Student: The target is an MmcQ/YjbR family DNA-binding protein from Myxococcota.

Target sequence: MRPVSTRDAAAVARLRTLCLALPEANERVSHGEPTWFAGKGRVFAMLDNHHHGSEHLSVWLPMPPDLQDTLVAADSTRFFRPPYVGSAGWIGVVLDRRPDWELIGKLLREAFVHVAGARLRAKLDRPSPT

Starting minibinder: MEDEEEEEIVQRFEALIRKARGNPRKQRLLLLVAEKIFARRALSAGNRVVDDSPSVRRIRAALERERRRRR

Folding the sequences together gives this model.
């Protein structure tokens, strides 16, 4: 795992907390970075700590292609098409430029719903007092 | 940002809301995302952040129309 600055470490810790709050989410290192999976299934979030020529700390999220197009068009300073998986609809979300953690949390949930099976999606529909 | 760019973004959100017919949670998410995006765009332009900007009002209206149609 690559070292991070103190500020970046705080962003990674916040991201980890949000990812692991999702049903049966689990973390393992993939390609040298923390990566989060929906149960035994697919990846819903992948940290990018300046790999692949990126100028920023970011998280990559699988999304429907039309949502990717809309977000990048609306704010290219926070959203981008990551290398390799961008053509499949993934979106990069910048984490080191005043991140909006409420928005990022909602996008993480959307990515989770995108890849999760029905059983795990149903657990998201449970009421939460918080 | 130019009016043409903002108009296109609004139209994209309106289309996404229509496409999410039958999925009220996704429609609500789309409105929340739009609200945050247009608030940030106002801040970047040096403008006062308002929850009820003309762009957000249009997107909210599209959501309200879809809610009525699902009846």
């Amino acid at each position: 795992m690559r070292p991070v600055s103190t500020r970046d470490a705080a962003a990674v810790a916040r991201l980890r907390t949000l990812c692991l709050a999702l049903p049966e989410a689990n973390e393992r290192v993939s390609h040298g970075e923390p990566t989060w999976f929906a149960g035994k299934g697919r990846v819903f979030a992948m940290l990018d700590n300046h790999h692949h020529g990126s100028e920023h700390l970011s998280v990559w999220l699988p999304m429907p292609p039309d949502l990717q197009d809309t977000l990048v068009a609306a704010d290219s300073t926070r959203f981008f098409r990551p290398p390799y998986v961008g053509s499949a609809g993934w979106i990069g979300v910048v984490l080191d430029r005043r991140p909006d953690w409420e928005l990022i949390g909602k996008l993480l949930r959307e990515a989770f719903v995108h890849v999760a099976g029905a059983r795990l999606r149903a657990k998201l529909d449970r009421p939460s007092p918080t | 940002m130019e009016d043409e760019e903002e108009e296109e973004i609004v139209q994209r959100f309106e289309a996404l809301i229509r496409k999410a017919r039958g999925n009220p949670r996704k429609q609500r998410l789309l409105l929340l995302v739009a609200e945050k995006i247009f608030a940030r765009r106002a801040l970047s332009a040096g403008n006062r952040v308002v929850d009820d900007s003309p762009s957000v009002r249009r997107i909210r209206a599209a959501l309200e129309r879809e809610r009525r149609r699902r009846r």

Tutor: Every structure and every effect on binding we discuss is computed rather than measured.

Student: The binder's Arg40, in helix 2, lies against the target's Arg78, two positive charges side by side. If you tried R40A, what would you anticipate for binding?

Tutor: A predicted decline, so the starting design remains our reference. Ala40 only grazes the target's Asp75 and Arg78, although the binder's Arg12 picks up the target's Ala73. Alanine removes the repulsion but also most of the side chain, and the lost packing probably matters more.

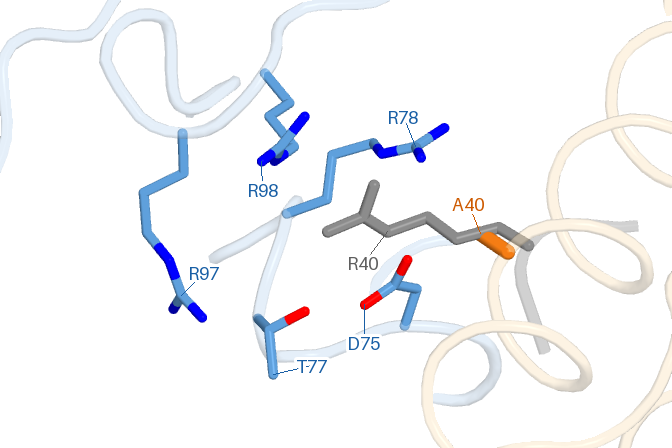
R40A is shown near the target's Asp75 and Arg78, with the old side chain gray, the new one orange and target residues blue. Each close-up shows one of several predicted models, with close polar atoms joined by dashes; the description keeps to bonds found in a majority of the models.

Student: Lys19, in the binder's helix 1, forms a salt bridge with the target's Asp66. In which direction does K19Y shift the predicted affinity?

Tutor: Downward. Tyr19 finds no lasting contact with the target. A neutral ring cannot replace the charge pairing of lysine with aspartate, which likely explains the drop. Lys19 stays.

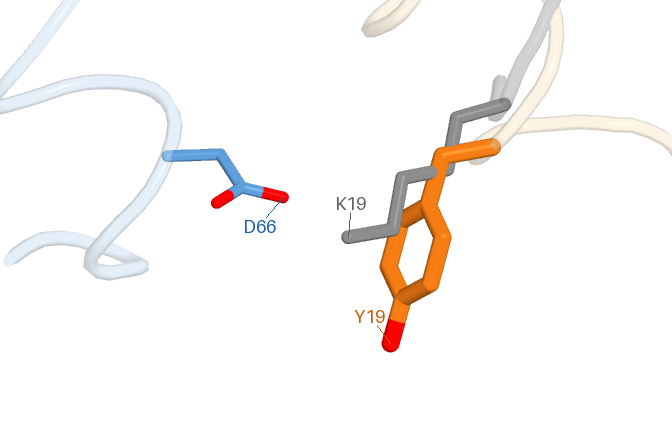
K19Y is shown with the target's Asp66.

Student: The binder's Leu32, in helix 2, rests against the target's Lys106. Is the L32I variant expected to bind less well than the reference?

Tutor: No, about as well. Ile32 rests on the same lysine. The two side chains are equal in size and similarly hydrophobic, so moving the branch seems to matter little. We keep leucine.

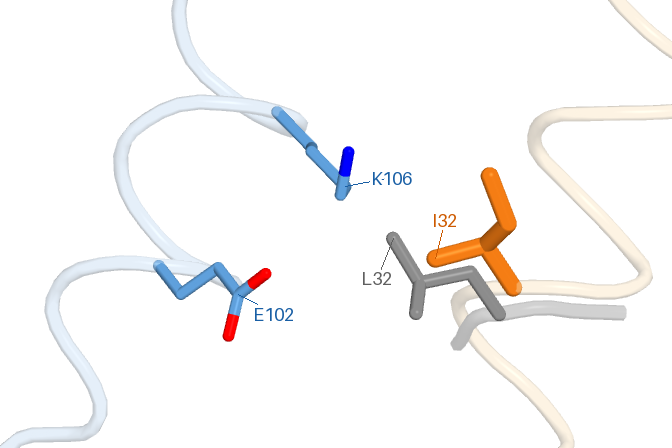
L32I is shown with the target's Glu102 and Lys106.

Student: The binder's Ile9, in helix 1, touches the target's Ala73 and Ala74. Its Arg25, in helix 2, pairs with the target's Asp125 but also sits near the positive Arg109. What do I9F and R25Q together do to binding?

Tutor: They are predicted to impair it, and neither is kept. The variant has no reliable bound arrangement, so I cannot describe new contacts. A phenyl ring might be too bulky against those alanines, and glutamine cannot form a salt bridge, but either mutation or both could be responsible.

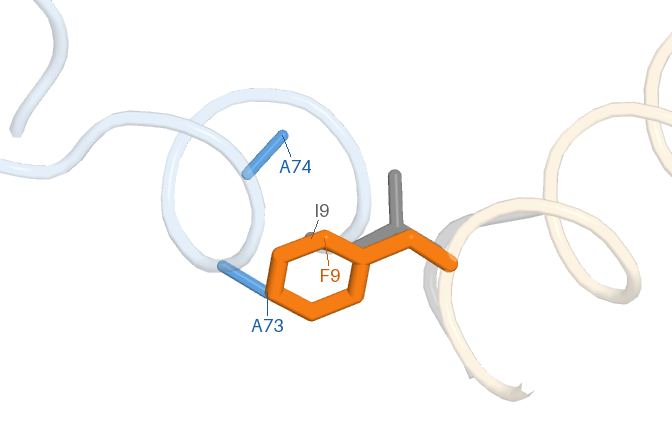
I9F is shown with the target's Ala73 and Ala74.

Student: Lys36, in the binder's helix 2, lies along the target's Asp100, Glu102 and Leu103, with salt bridges to both acids. Suppose someone swapped in K36Q, along with R25K at the arginine we just discussed. Would that be an upgrade?

Tutor: No, a predicted downgrade, and again the binder's placement is uncertain. R25K preserves a positive charge, while K36Q removes one from an acidic patch. That makes K36Q my first suspect, though the pair does not isolate it. The reference stands.

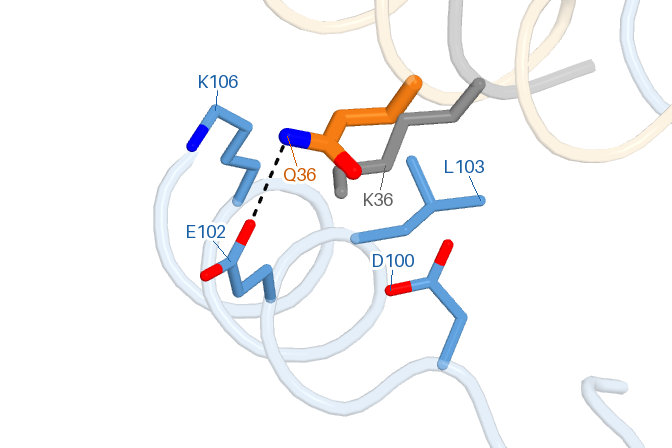
K36Q is shown with the target's Asp100, Glu102, Leu103 and Lys106.

Student: The binder's Arg12 and Phe13, in helix 1, both lean on the target's Thr70. What would you anticipate from R12Y with F13Y?

Tutor: A large decline in predicted binding, so both are discarded. No trustworthy pose emerges. One mutation trades a flexible, charged side chain for a rigid ring, and the other adds a hydroxyl that may be awkward to bury. Either could disturb how helix 1 sits, and I cannot separate them.

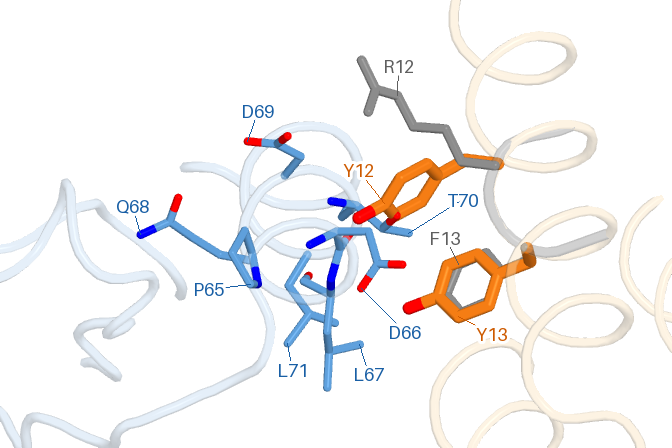
R12Y and F13Y are shown with the variant laid onto the reference's pose, near the target's Asp66, Leu67, Asp69 and Thr70.

Student: Back to the binder's Leu32, against the target's Lys106. Which way does L32K move affinity?

Tutor: Neither way; it is likely unchanged, and leucine stays. Lys32 still lies against Lys106 despite their matching charges. Plausibly the hydrocarbon stems touch while the charged tips turn toward water.

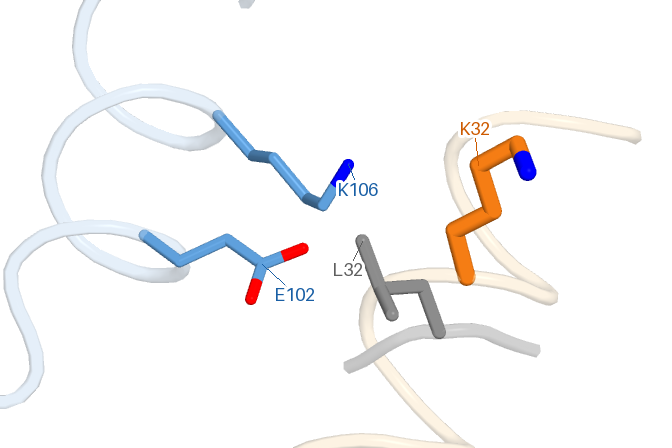
L32K is shown with the target's Glu102 and Lys106.

Student: Now R25N alone, replacing the binder's arginine that pairs with the target's Asp125 and sits near Arg109. Is it predicted to bind less well than the reference?

Tutor: No, just about as well, so Arg25 stays. Asn25 makes a hydrogen bond to Asp125. Losing the salt bridge may be offset by that bond and by relief from Arg109's repulsion. Since this position can do without its charge, suspicion in the earlier pairs shifts toward I9F and K36Q, without settling the matter.

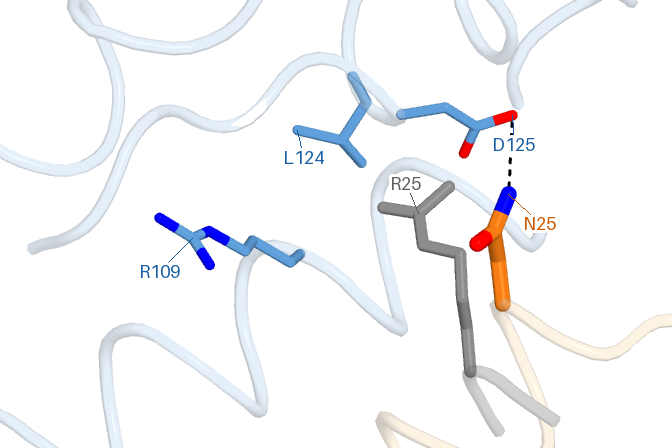
R25N is shown with the target's Arg109, Leu124 and Asp125.

Student: The binder's Glu2, in a loop at the start of the chain, has no stable target contact, and its Arg40 still lies against the target's Arg78. Explain what E2M with R40H does to binding.

Tutor: The pair is predicted to enhance it, and this variant becomes the reference. His40 packs against the target's Arg78 and Asp100 and hydrogen-bonds to both, while the binder's Ile9 slips off the target's Ala73. Met2 makes no steady contact. A mostly neutral histidine may ease the repulsion while retaining the bulk that alanine lacked. That makes R40H the likelier contributor, but neither mutation is tested alone.

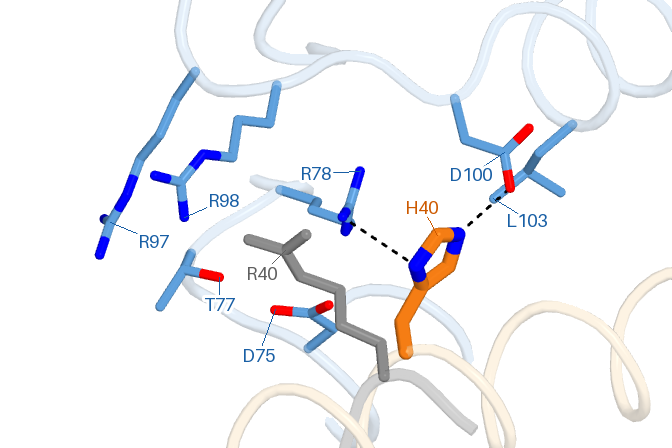
R40H is shown with the target's Asp75, Arg78, Asp100 and Leu103.

Student: Leu29, in the binder's helix 2, touches the target's Lys106 and Glu110. Would swapping in L29F be an upgrade?

Tutor: Yes, a large predicted upgrade, and we carry it forward. Phe29 keeps those neighbors and also reaches the target's Leu67 and Leu107. The bigger ring probably covers a hydrophobic patch that leucine left unfilled.

Other contacts shift too. The binder's Arg25 leaves the target's Asp125 to pair with Glu110 and rest on Val113. The binder's Ile9 regains the target's Ala73, while its His40 loses the hydrogen bond to the target's Arg78.

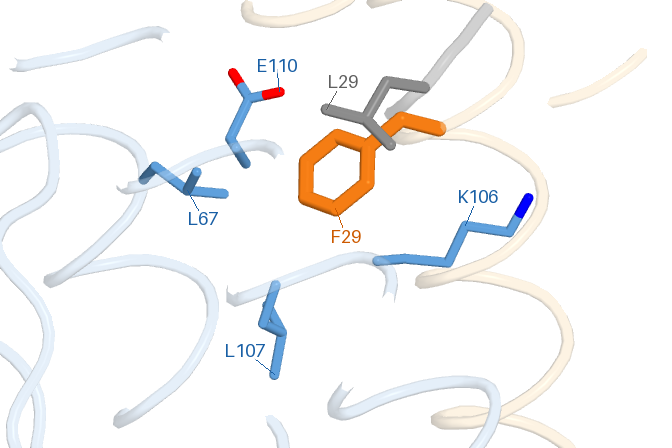
L29F is shown with the target's Leu67, Lys106, Leu107 and Glu110.

Student: The binder's Ile37, also in helix 2, sits against the target's Ala74. If you tried I37L, what would you expect?

Tutor: Essentially no change in predicted binding. Leu37 touches the target's Ala74 and Phe79, much as isoleucine does in the starting design. Either branched hydrophobic side chain seems to suit this nonpolar spot, and we keep Ile37.

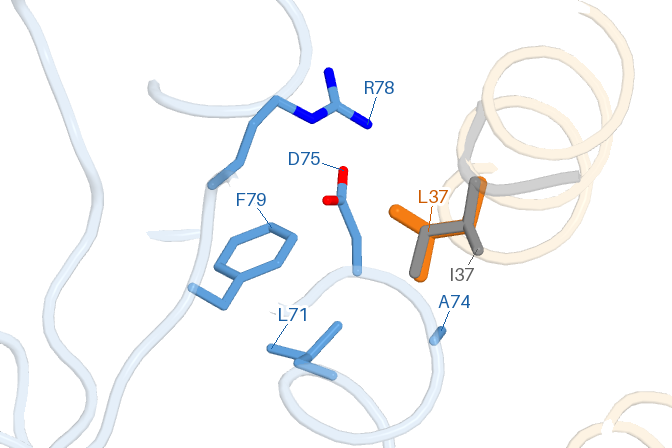
I37L is shown with the target's Leu71, Ala74 and Phe79.

Student: The binder's Phe13 rests on the target's Thr70. Predict the direction in which F13W shifts affinity.

Tutor: Neither direction; affinity likely stays put. Trp13 rests on the same threonine, and the binder's Ile37 loses touch with the target's Ala74. The larger ring is accommodated but finds no new partner, which may be why it brings no gain. Phe13 stays.

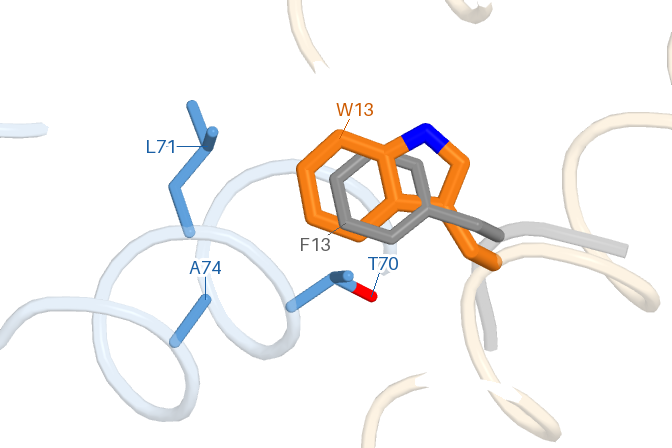
F13W is shown with the target's Thr70, Leu71 and Ala74.

Student: The binder's Phe29 spans the target's Leu67, Lys106, Leu107 and Glu110, and its Val33, a helical turn along, touches the target's Leu103. Is a variant with F29L and V33I expected to bind less well than the reference?

Tutor: No, about as well. Leu29 gives up both target leucines and lies on Lys106, Arg109 and Glu110. However, the binder's Ile33 now reaches the target's Leu107, its Leu30 meets Leu67, and its Ile37 meets Leu71. The binder's Arg25 returns to the target's Asp125.

Leucine at 29 fares much worse than phenylalanine when position 33 is valine, so the extra carbon of Ile33 appears to compensate. There may be more than one way to cover this hydrophobic patch. With no net gain, we keep Phe29 and Val33.

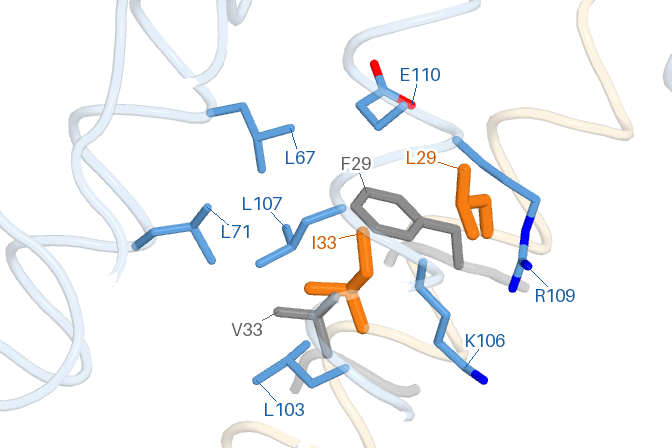
F29L and V33I are shown with the target's Leu67, Leu103, Lys106, Leu107 and Glu110.

Student: The binder's Leu32 still lies against the target's Lys106. What does L32F do to binding?

Tutor: It enhances predicted binding, and Phe32 joins the reference. The ring keeps Lys106 and extends to the target's Glu102 and Leu103. Isoleucine and lysine, like leucine, engage only Lys106, so the advantage probably comes from a broad, flat face covering more of that target helix.

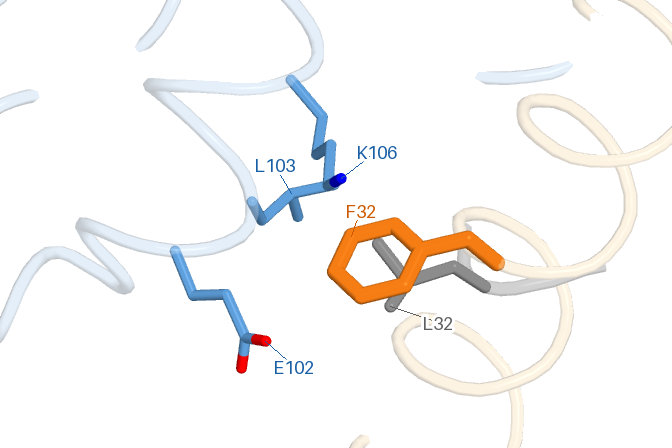
L32F is shown with the target's Glu102, Leu103 and Lys106.

Student: Asn47 sits in a binder loop with no steady target contact. Would N47E be an upgrade?

Tutor: No, more of a wash in the predictions. Glu47 does not engage the target either, so its charge presumably has nothing there to pair with. Asn47 stays.

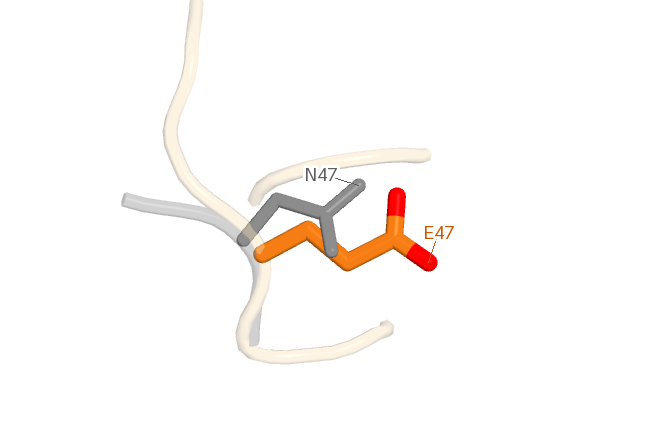
N47E is shown, with no target residue close enough to draw.

Student: Ile59, in the binder's helix 3, likewise has no lasting contact with the target. What would you anticipate from I59V?

Tutor: Essentially no predicted change, and we keep isoleucine. Val59 also stays off the interface, where removing a single carbon appears to matter little.

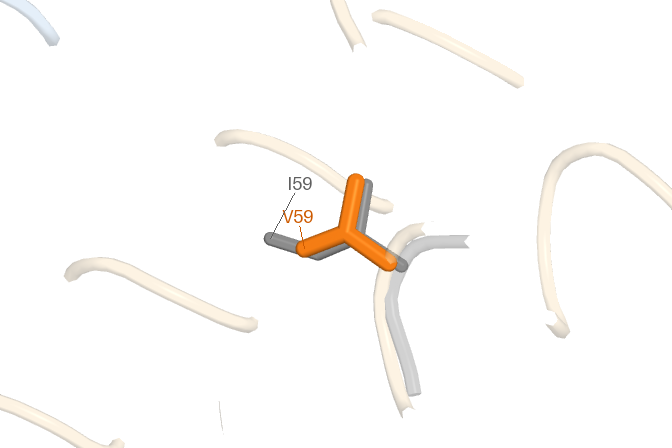
I59V is shown, with no target residue near enough to appear.

Student: Which design comes out best overall?

Tutor: The one carrying E2M, L29F, L32F and R40H. It is predicted to bind far better than the starting design, and its interface is modelled with confidence.

Final sequence: MMDEEEEEIVQRFEALIRKARGNPRKQRFLLFVAEKIFAHRALSAGNRVVDDSPSVRRIRAALERERRRRR

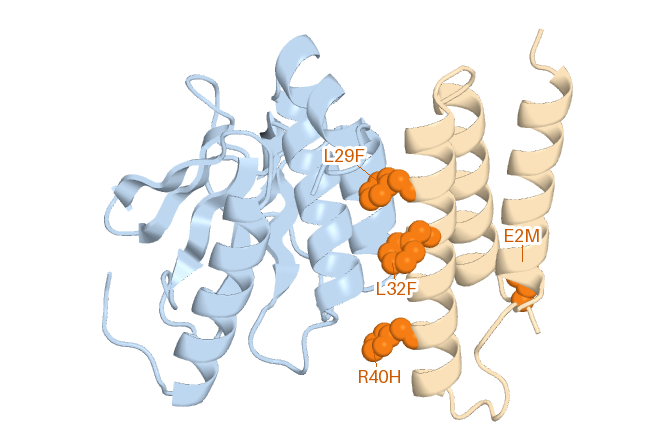
The whole final complex is shown with the target pale blue, the binder pale orange and the side chains that differ from the start as orange spheres.

Student: So what does this target want from a binder?

Tutor: The predictions favor a well-filled hydrophobic center with matched charges around it. On the binder's helix 2, that means Phe29 reaching the target's Leu67 and Leu107, and Phe32 across its Glu102, Leu103 and Lys106. Leucine at 29 with isoleucine at 33 is an alternative, and position 37 takes isoleucine or leucine. On helix 1, the best design keeps Ile9 against the target's Ala73 and Ala74, with Arg12, Phe13 and Leu16 around the target's Thr70.

At the edges, the predictions favor the binder's Lys19 opposite the target's Asp66 and, less certainly, its Lys36 opposite Asp100 and Glu102. The binder's Arg25 and Lys26 pair with the target's Glu110, though position 25 tolerates asparagine in the starting design. Beside the target's Arg78, position 40 seems to want some bulk, perhaps best without a positive charge, as histidine offers.

They argue against alanine at 40, tyrosine at 19, and especially tyrosines at both 12 and 13. Phenylalanine at 9 and glutamine at 36 are suspect, though seen only alongside other mutations. Extra bulk appears to pay only where it reaches more of the target's surface.